Side-chain preferences of a nanobody against stage III sporulation protein AB

The starting design was a 126-residue nanobody that took up no well-defined position on its target, stage III sporulation protein AB from Faecalibacterium. All structures and binding outcomes described here were computed, and none was measured.

The target sequence was: MSAAALRWAAAALLAVCGFCAGDARRQKLARRRRTLEQTIALLTRLRQEIAYRRTDLGQLYRTLAAEYSPGDSLGRAMKKAECFAGMQPPADLSLEEAACFAVCFGQLGRTDAGRACAQLDYYLRRFGVFLEKAREEERLSASMDRRLGLAAGAILGLLVL

The starting nanobody was: EVQLVESGGGLVQPGGSLRLSCAASGRTSDILLMAWYRQAPGKGRELVAGIVNGELKLYADSVKGRFTISRDNAKNTLYLQMNSLRPEDTAVYYCAAFGPPDPNQPTNPYTYADYWGQGTLVTVSS

In silico complex, binder last:
């Protein structure tokens, strides 16, 4: 393979790498949005169960954990932990979202059922705001990140020619 | 009520290290999350690192691998070890603590109380 052919191959590879980097960001935003949706669903179900039960949180945890797929990051987090307080925030979440997740689940079982429901209502509102922001970020970055990554990779590729 | 006092800030060269301390006093048994935030000039306050229940450590992507958060439960002191410091780490660093709501308030949809320290300035400059 000639030296010129090697330089053109390297330039093309850089352009492809740029496109792949943009697509990876889009996929990351989609995973974050999905994880937020699942977190809201979990909190909604937890609130329903606590509203009329005085209940063994360990039993409730096992019941709810069985309802989530191990293919989802939230489902994996629940299967790794033994209780709500031990649950690590899914890696898909932003730092602020992860901190909110950890505080929300870490305080369960520290108050009576009425106060727990009020706390869950607060966190449902907080995660609702996070989800709205995540959906907007995902919508705005639909094809944009791939195009910008391709353009940046192409520019870098031209520079090595 | 919880009081937080930061210390350890100062001037350091790029690549250097600092260790921030945050001494917590008062009703500290109810704290669920302690964290370090920072505010650079002209920017909003951002979460840098947090520790939940004394065990789970969370970091901003910009500081992963360089900063380490830890807590000494015997001293009720939160630490932030900052290594490989960069000029963009220059900011006022704040200690924050978050706990469950006051049980004597009838209904507070905010489920925890925020406690903040006074801040300590970290300057990374050659």
């Amino acid at each position: 393979m000639s030296a010129a052919a090697l330089r053109w191959a390297a330039a093309a590879l850089l352009a492809v790498c740029g496109f792949c980097a943009g697509d990876a960001r889009r996929q990351k935003l989609a995973r974050r949005r999905r994880t937020l949706e699942q977190t809201i669903a979990l909190l909604t179900r937890l609130r329903q169960e606590i509203a009329y039960r005085r209940t063994d949180l360990g039993q409730l945890y096992r019941t709810l954990a069985a309802e989530y797929s191990p293919g989802d990051s939230l489902g994996r987090a629940m299967k790794k932990a033994e209780c709500f307080a031990g649950m690590q925030p899914p890696a898909d979440l932003s730092l602020e979202e992860a901190a909110c997740f950890a505080v929300c689940f870490g305080q369960l079982g520290r108050t009576d059922a009425g106060r727990a429901c009020a706390q869950l209502d607060y966190y449902l509102r907080r995660f609702g705001v996070f989800l709205e922001k995540a959906r907007e970020e995902e919508r705005l970055s639909a094809s944009m990140d791939r195009r910008l990554g391709l353009a940046a990779g192409a520019i870098l590729g031209l520079l090595v020619l | 009520e919880v009081q937080l006092v930061e210390s350890g800030g100062g001037l350091v060269q790029p690549g250097g290290s600092l260790r921030l301390s945050c001494a917590a006093s008062g009703r500290t048994s109810d704290i669920l999350l302690m964290a370090w935030y920072r505010q650079a000039p002209g920017k909003g306050r951002e979460l840098v690192a947090g520790i939940v229940n004394g065990e789970l450590k969370l970091y901003a992507d910009s500081v992963k691998g360089r900063f380490t958060i830890s807590r000494d439960n015997a001293k009720n002191t939160l630490y932030l070890q900052m290594n490989s410091l960069r000029p963009e780490d220059t900011a006022v660093y704040y200690c924050a603590a978050f706990g469950p709501p006051d049980p004597n308030q009838p209904t507070n949809p905010y489920t925890y109380a925020d406690y903040w320290g006074q801040g300590t300035l970290v300057t990374v400059s050659s």

Residues were numbered sequentially along each chain, without an antibody numbering scheme. Each candidate was made from, and compared with, the best design so far, called the reference.

The first candidate changed leucine 58 to tryptophan in CDR2, the second of the nanobody's three binding loops, and predicted affinity fell. The swap added a bulky double ring, but neither version could be placed reliably on the target, so no contact explained the decline.

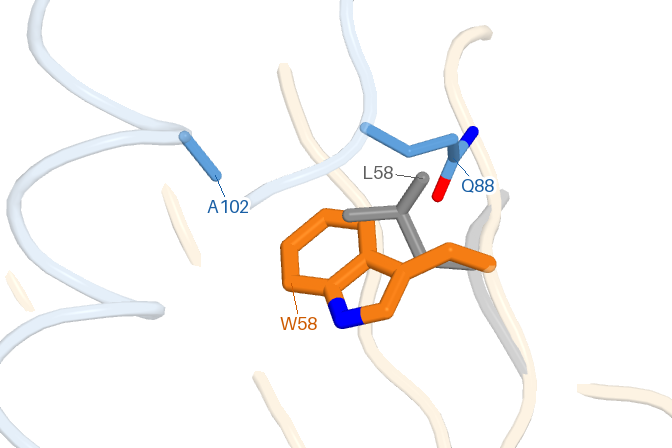
Leucine 58 to tryptophan, with the old binder laid onto the new pose, the old side chain gray, the new one orange, and target Gln88 and Ala102 blue. Only one of the repeated predictions is pictured each time, with dashes for its possible hydrogen bonds; the text follows the consensus of the predictions, so the two can differ.

Swapping the binder's leucine 58 to isoleucine was predicted to diminish binding. The pose remained uncertain. Since these side chains differ in branching but not in size, the result suggested that shape mattered here.

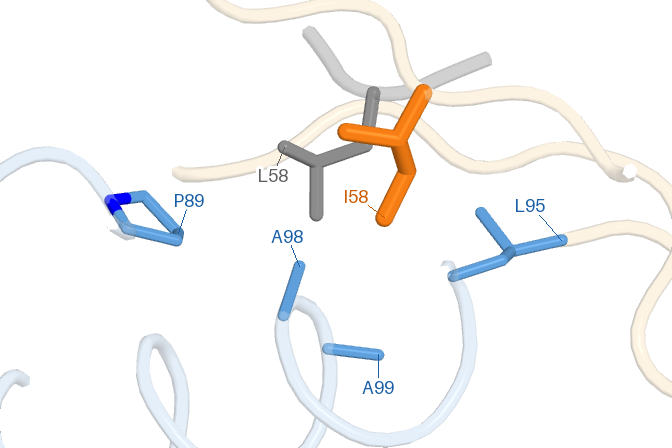
Leucine 58 to isoleucine, with target Pro89, Leu95, Ala98 and Ala99.

In CDR1, changing leucine 33 to isoleucine sent computed binding down. The swap moved the side chain's branch point next to the backbone, but there was no dependable pose in which to trace its effect.

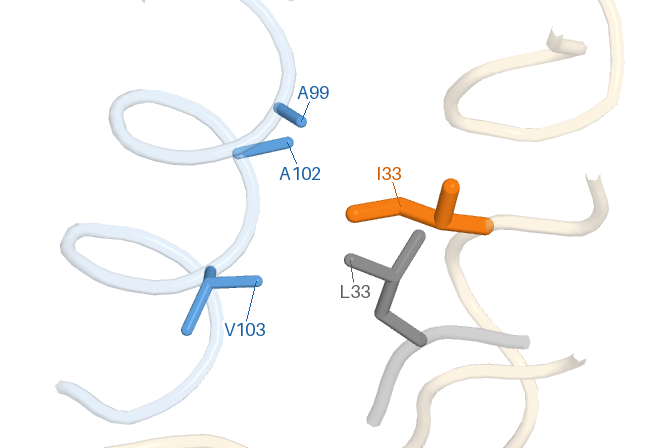
Leucine 33 to isoleucine, with target Ala99, Ala102 and Val103.

With the binder's leucine 33 changed to valine, predicted affinity fell, and the placement stayed unresolved. Valine shares isoleucine's early branching and is shorter, so hydrophobic character alone appeared insufficient at this position.

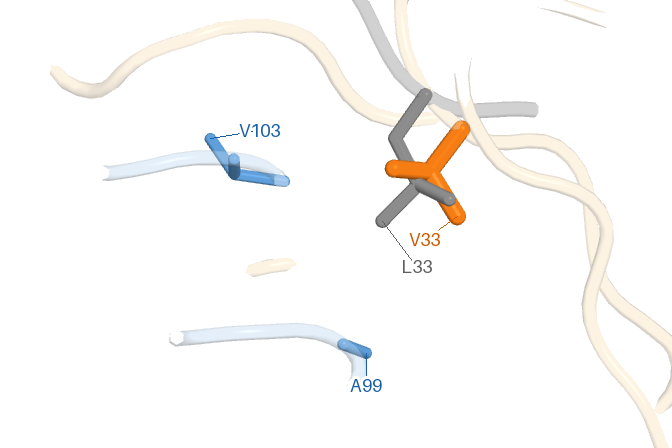
Leucine 33 to valine, with target Ala99 and Val103.

The next candidate paired serine 29 to glutamine in CDR1 with aspartate 102 to proline in CDR3, and computed binding went down. One swap lengthened a polar side chain, while the other removed a charge and constrained the backbone. Without a settled pose, the cause was unclear.

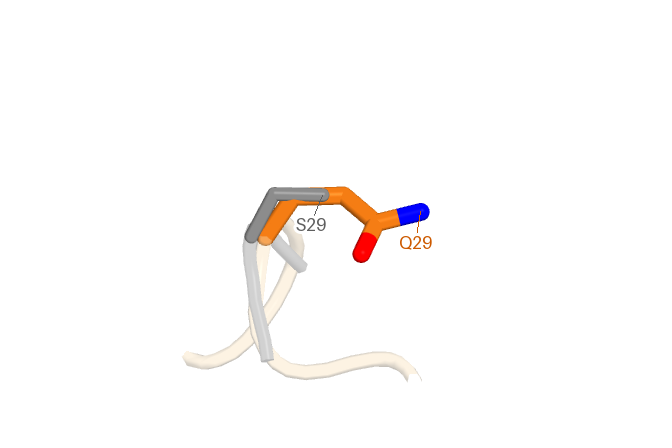
Serine 29 to glutamine, with the old binder laid onto the new pose and no target residue near enough to draw.

Changing asparagine 53 to threonine in CDR2 and asparagine 104 to tyrosine in CDR3 left predicted affinity about the same. Trading two amides for hydroxyl-bearing side chains produced no clear binding mode, and neither swap was kept.

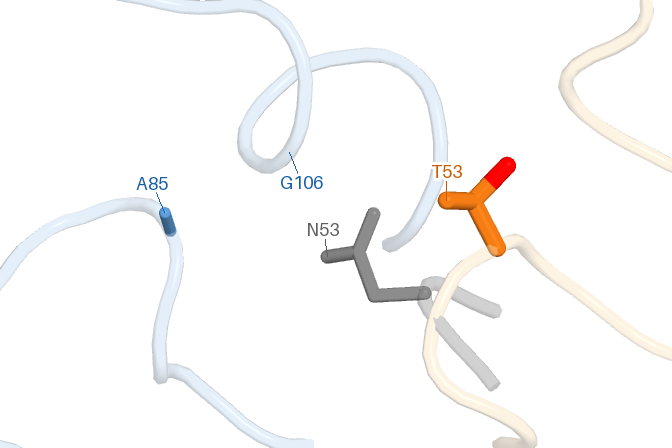
Asparagine 53 to threonine, with target Ala85 and Gly106.

A swap of the binder's leucine 58 to phenylalanine was predicted to diminish binding, again without interpretable contacts. Leucine had now fared better there than two aromatic residues and its own isomer, and the starting design remained the reference.

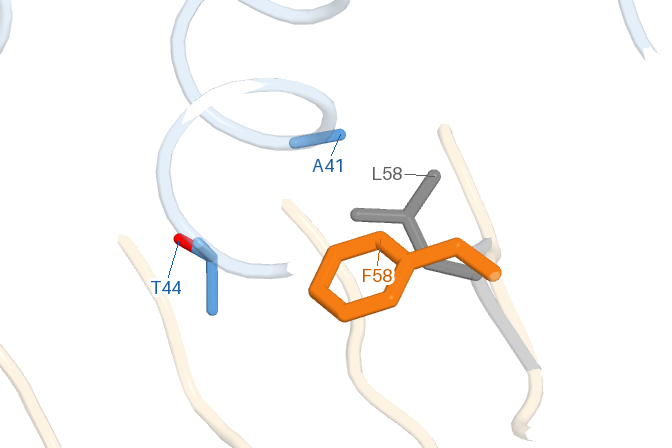
Leucine 58 to phenylalanine, with target Ala41 and Thr44 and the old binder laid onto the new pose.

When leucine 33 to phenylalanine in CDR1 was combined with asparagine 108 to leucine in CDR3, predicted affinity rose. The nanobody now adopted a defined pose on a largely helical surface. Its Phe33 rested against target Ala99 and Val103, while its Leu108 only grazed target Tyr122. A broad ring plausibly suited those two small nonpolar residues, one helical turn apart, although neither swap was tested alone. This candidate became the reference.

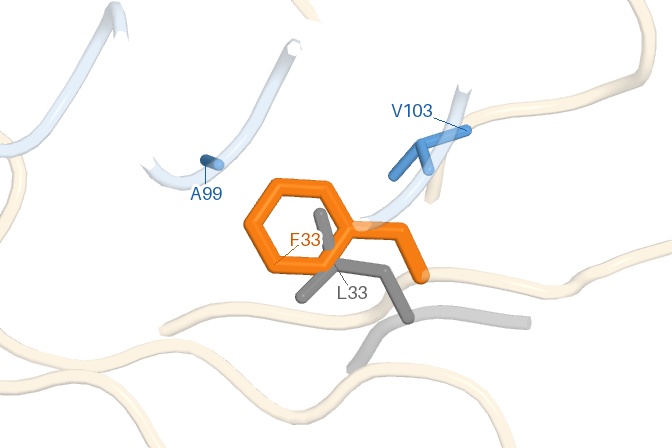
Leucine 33 to phenylalanine, with target Ala99 and Val103.

Two CDR3 swaps, threonine 107 to aspartate and proline 109 to glutamate, brought computed binding down. Binder position 107 had no persistent target contact before or after, and Glu109 lost the light contact that Pro109 had made with target Tyr122 and Arg126. The acids thus found no steady partner among the target's arginines, and removing proline may also have loosened the loop.

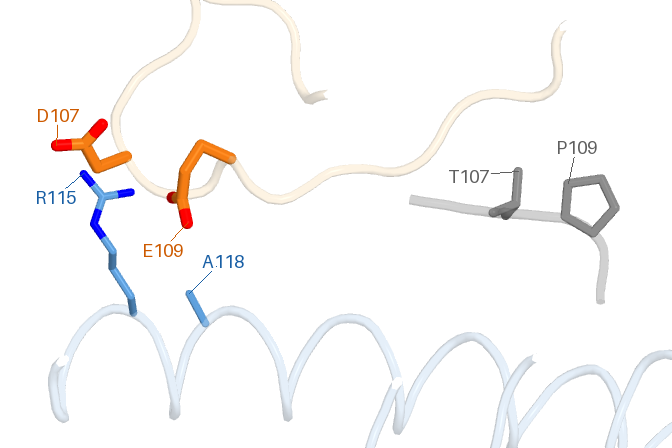
Threonine 107 to aspartate and proline 109 to glutamate, with target Arg115 and Ala118 and the old binder laid onto the new pose.

In CDR2, valine 52 to leucine together with leucine 58 to tyrosine made predicted affinity fall sharply. In the reference, Val52 had lain against target Ala102 and Val103, and Leu58 against target Pro89 and Ala99. The candidate no longer had a reliable pose. Larger side chains may have crowded this nonpolar patch, consistent with the earlier aromatic swaps at 58, but the two effects could not be separated.

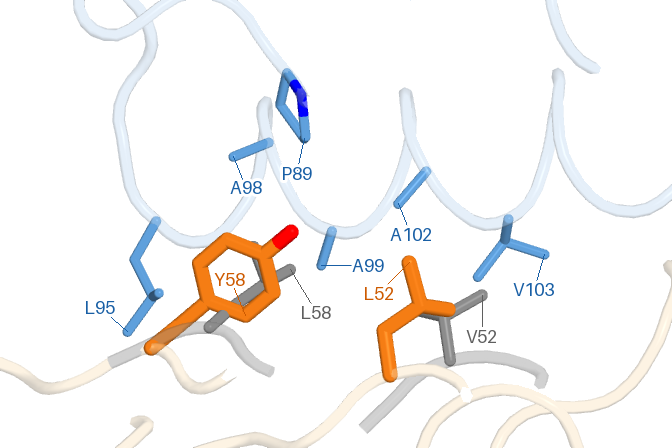
Valine 52 to leucine and leucine 58 to tyrosine, with target Pro89, Ala99, Ala102 and Val103.

After a swap of proline 101 to phenylalanine in CDR3, computed binding held roughly level. Pro101 had leaned on target Tyr122 and Tyr123. Phe101 kept the Tyr122 contact, exchanged Tyr123 for target Ala118 and Gln119, and formed a backbone hydrogen bond with target Arg115. Gains and losses apparently balanced, and proline was retained.

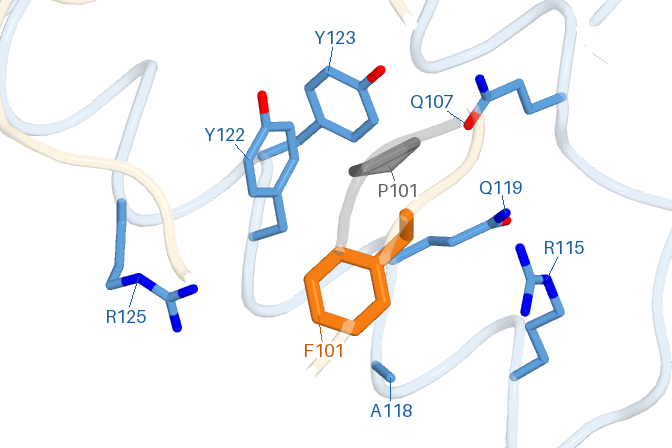
Proline 101 to phenylalanine, with target Arg115, Ala118, Gln119, Tyr122 and Tyr123.

Changing threonine 107 to valine in CDR3 was predicted to boost binding. Whereas threonine had made no lasting contact, valine nestled against target Tyr122, Arg125 and Arg126. Replacing a hydroxyl with a methyl group probably suited the tyrosine ring and the hydrocarbon stems of the arginines. Elsewhere, binder Pro103 and Leu108 gained backbone hydrogen bonds to target Arg125 and Arg126, respectively, and binder Tyr110 met target Cys100. This candidate became the reference, carrying Phe33 and Leu108 with it.

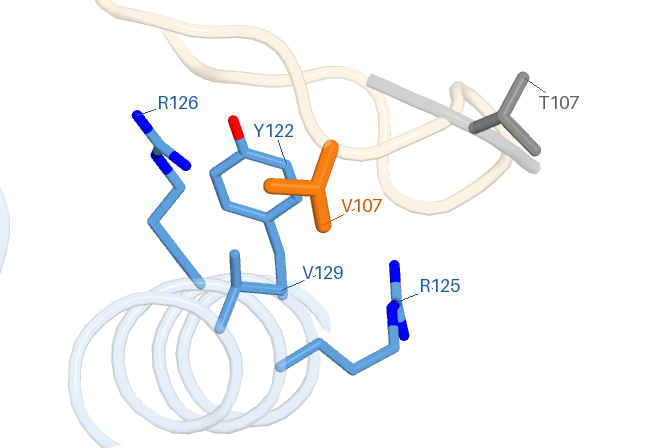
Threonine 107 to valine, with target Tyr122, Arg125, Arg126 and Val129 and the old binder laid onto the new pose.

With phenylalanine 33 changed to arginine in CDR1 and asparagine 53 to glutamine in CDR2, computed binding went down steeply. Phe33 had covered target Ala99 and Val103, whereas Asn53 had merely brushed target Gly106 and Arg110. After the swaps, the pose became indeterminate. Placing a charge over a nonpolar patch was a likely cause, though a contribution from glutamine could not be excluded.

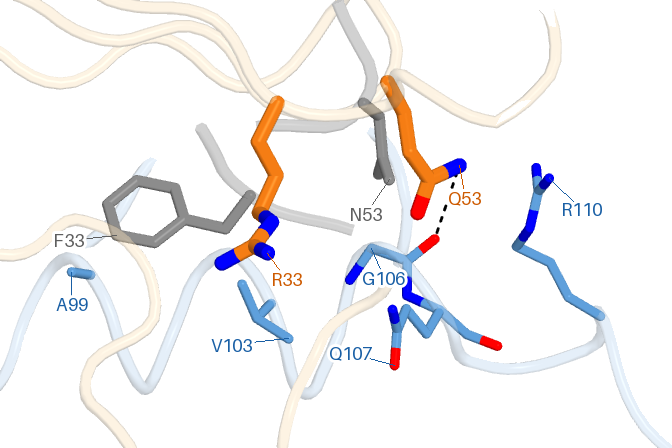
Phenylalanine 33 to arginine and asparagine 53 to glutamine, with target Ala99, Val103, Gly106 and Arg110.

On changing tyrosine 112 to leucine in CDR3, predicted affinity rose greatly. Tyrosine had not engaged the target consistently, but leucine fitted against target Ala99, Cys100 and Arg126 and made a backbone hydrogen bond with Glu96. The binder's framework residue Tyr37 also gained packing and a hydrogen bond with target Glu96, and binder Phe98 reached target Val103, although Tyr110 left target Cys100. The smaller side chain seemed to fit between the two helices and let the surrounding surfaces close together. This became the new reference.

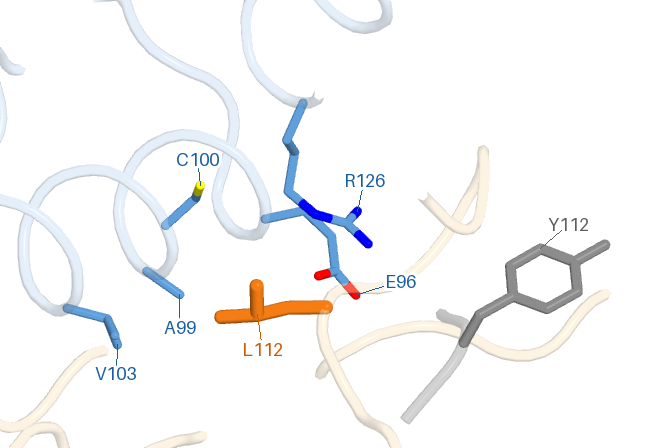
Tyrosine 112 to leucine, with target Glu96, Ala99, Cys100 and Arg126 and the old binder laid onto the new pose.

Combining tyrosine 110 to arginine with threonine 111 to serine in CDR3 left computed binding essentially unchanged. Arg110 gave up the tyrosine's contact with target Lys133, while Ser111 preserved the backbone hydrogen bond to target Arg126. Binder Leu108 settled against target Tyr122, Arg125 and Arg126, perhaps compensating as binder Gln105 withdrew from Tyr122 and binder Val107 from Tyr122 and Arg125. Neither swap was carried forward.

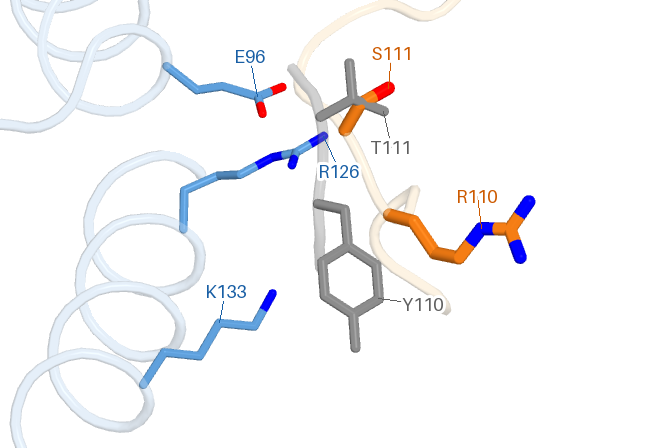
Tyrosine 110 to arginine and threonine 111 to serine, with target Glu96, Arg126 and Lys133.

The best design overall combined leucine 33 to phenylalanine, threonine 107 to valine, asparagine 108 to leucine and tyrosine 112 to leucine. Its modelled interface was well defined, and its predicted affinity stood far above that of the start.

Its sequence was: EVQLVESGGGLVQPGGSLRLSCAASGRTSDILFMAWYRQAPGKGRELVAGIVNGELKLYADSVKGRFTISRDNAKNTLYLQMNSLRPEDTAVYYCAAFGPPDPNQPVLPYTLADYWGQGTLVTVSS

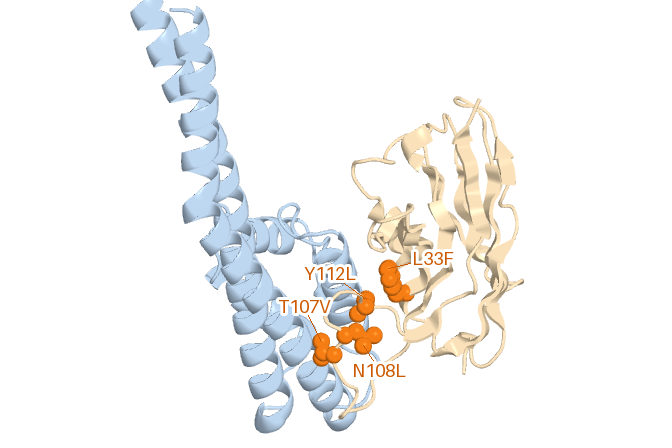
The whole final complex, with the target pale blue, the binder pale orange, and side chains that differ from the start as orange spheres.

The predictions favored nonpolar coverage of the target helix running from Leu95 to Gln107. Binder Phe33 and Phe98 supplied aromatic rings, while Leu32, Leu47, Val52 and Leu58 supplied aliphatic packing, and Tyr37 offered a hydrogen bond to target Glu96. Leucine at binder position 112 bridged to the second helix, where the small nonpolar Val107 and Pro101 lay around target Tyr122. Backbone hydrogen bonds from binder Gln105, Leu108 and Thr111 tied CDR3 to target Arg125 and Arg126.

Binder positions 101, 110 and 111 tolerated the alternatives tried. The predictions disfavored isoleucine or valine at 33 and isoleucine or aromatic rings at 58, and preferred valine to threonine at 107 and leucine to tyrosine at 112. On the less certain evidence of paired swaps, they also argued against a positive charge at 33, extra bulk at 52, and acidic side chains at 107 and 109.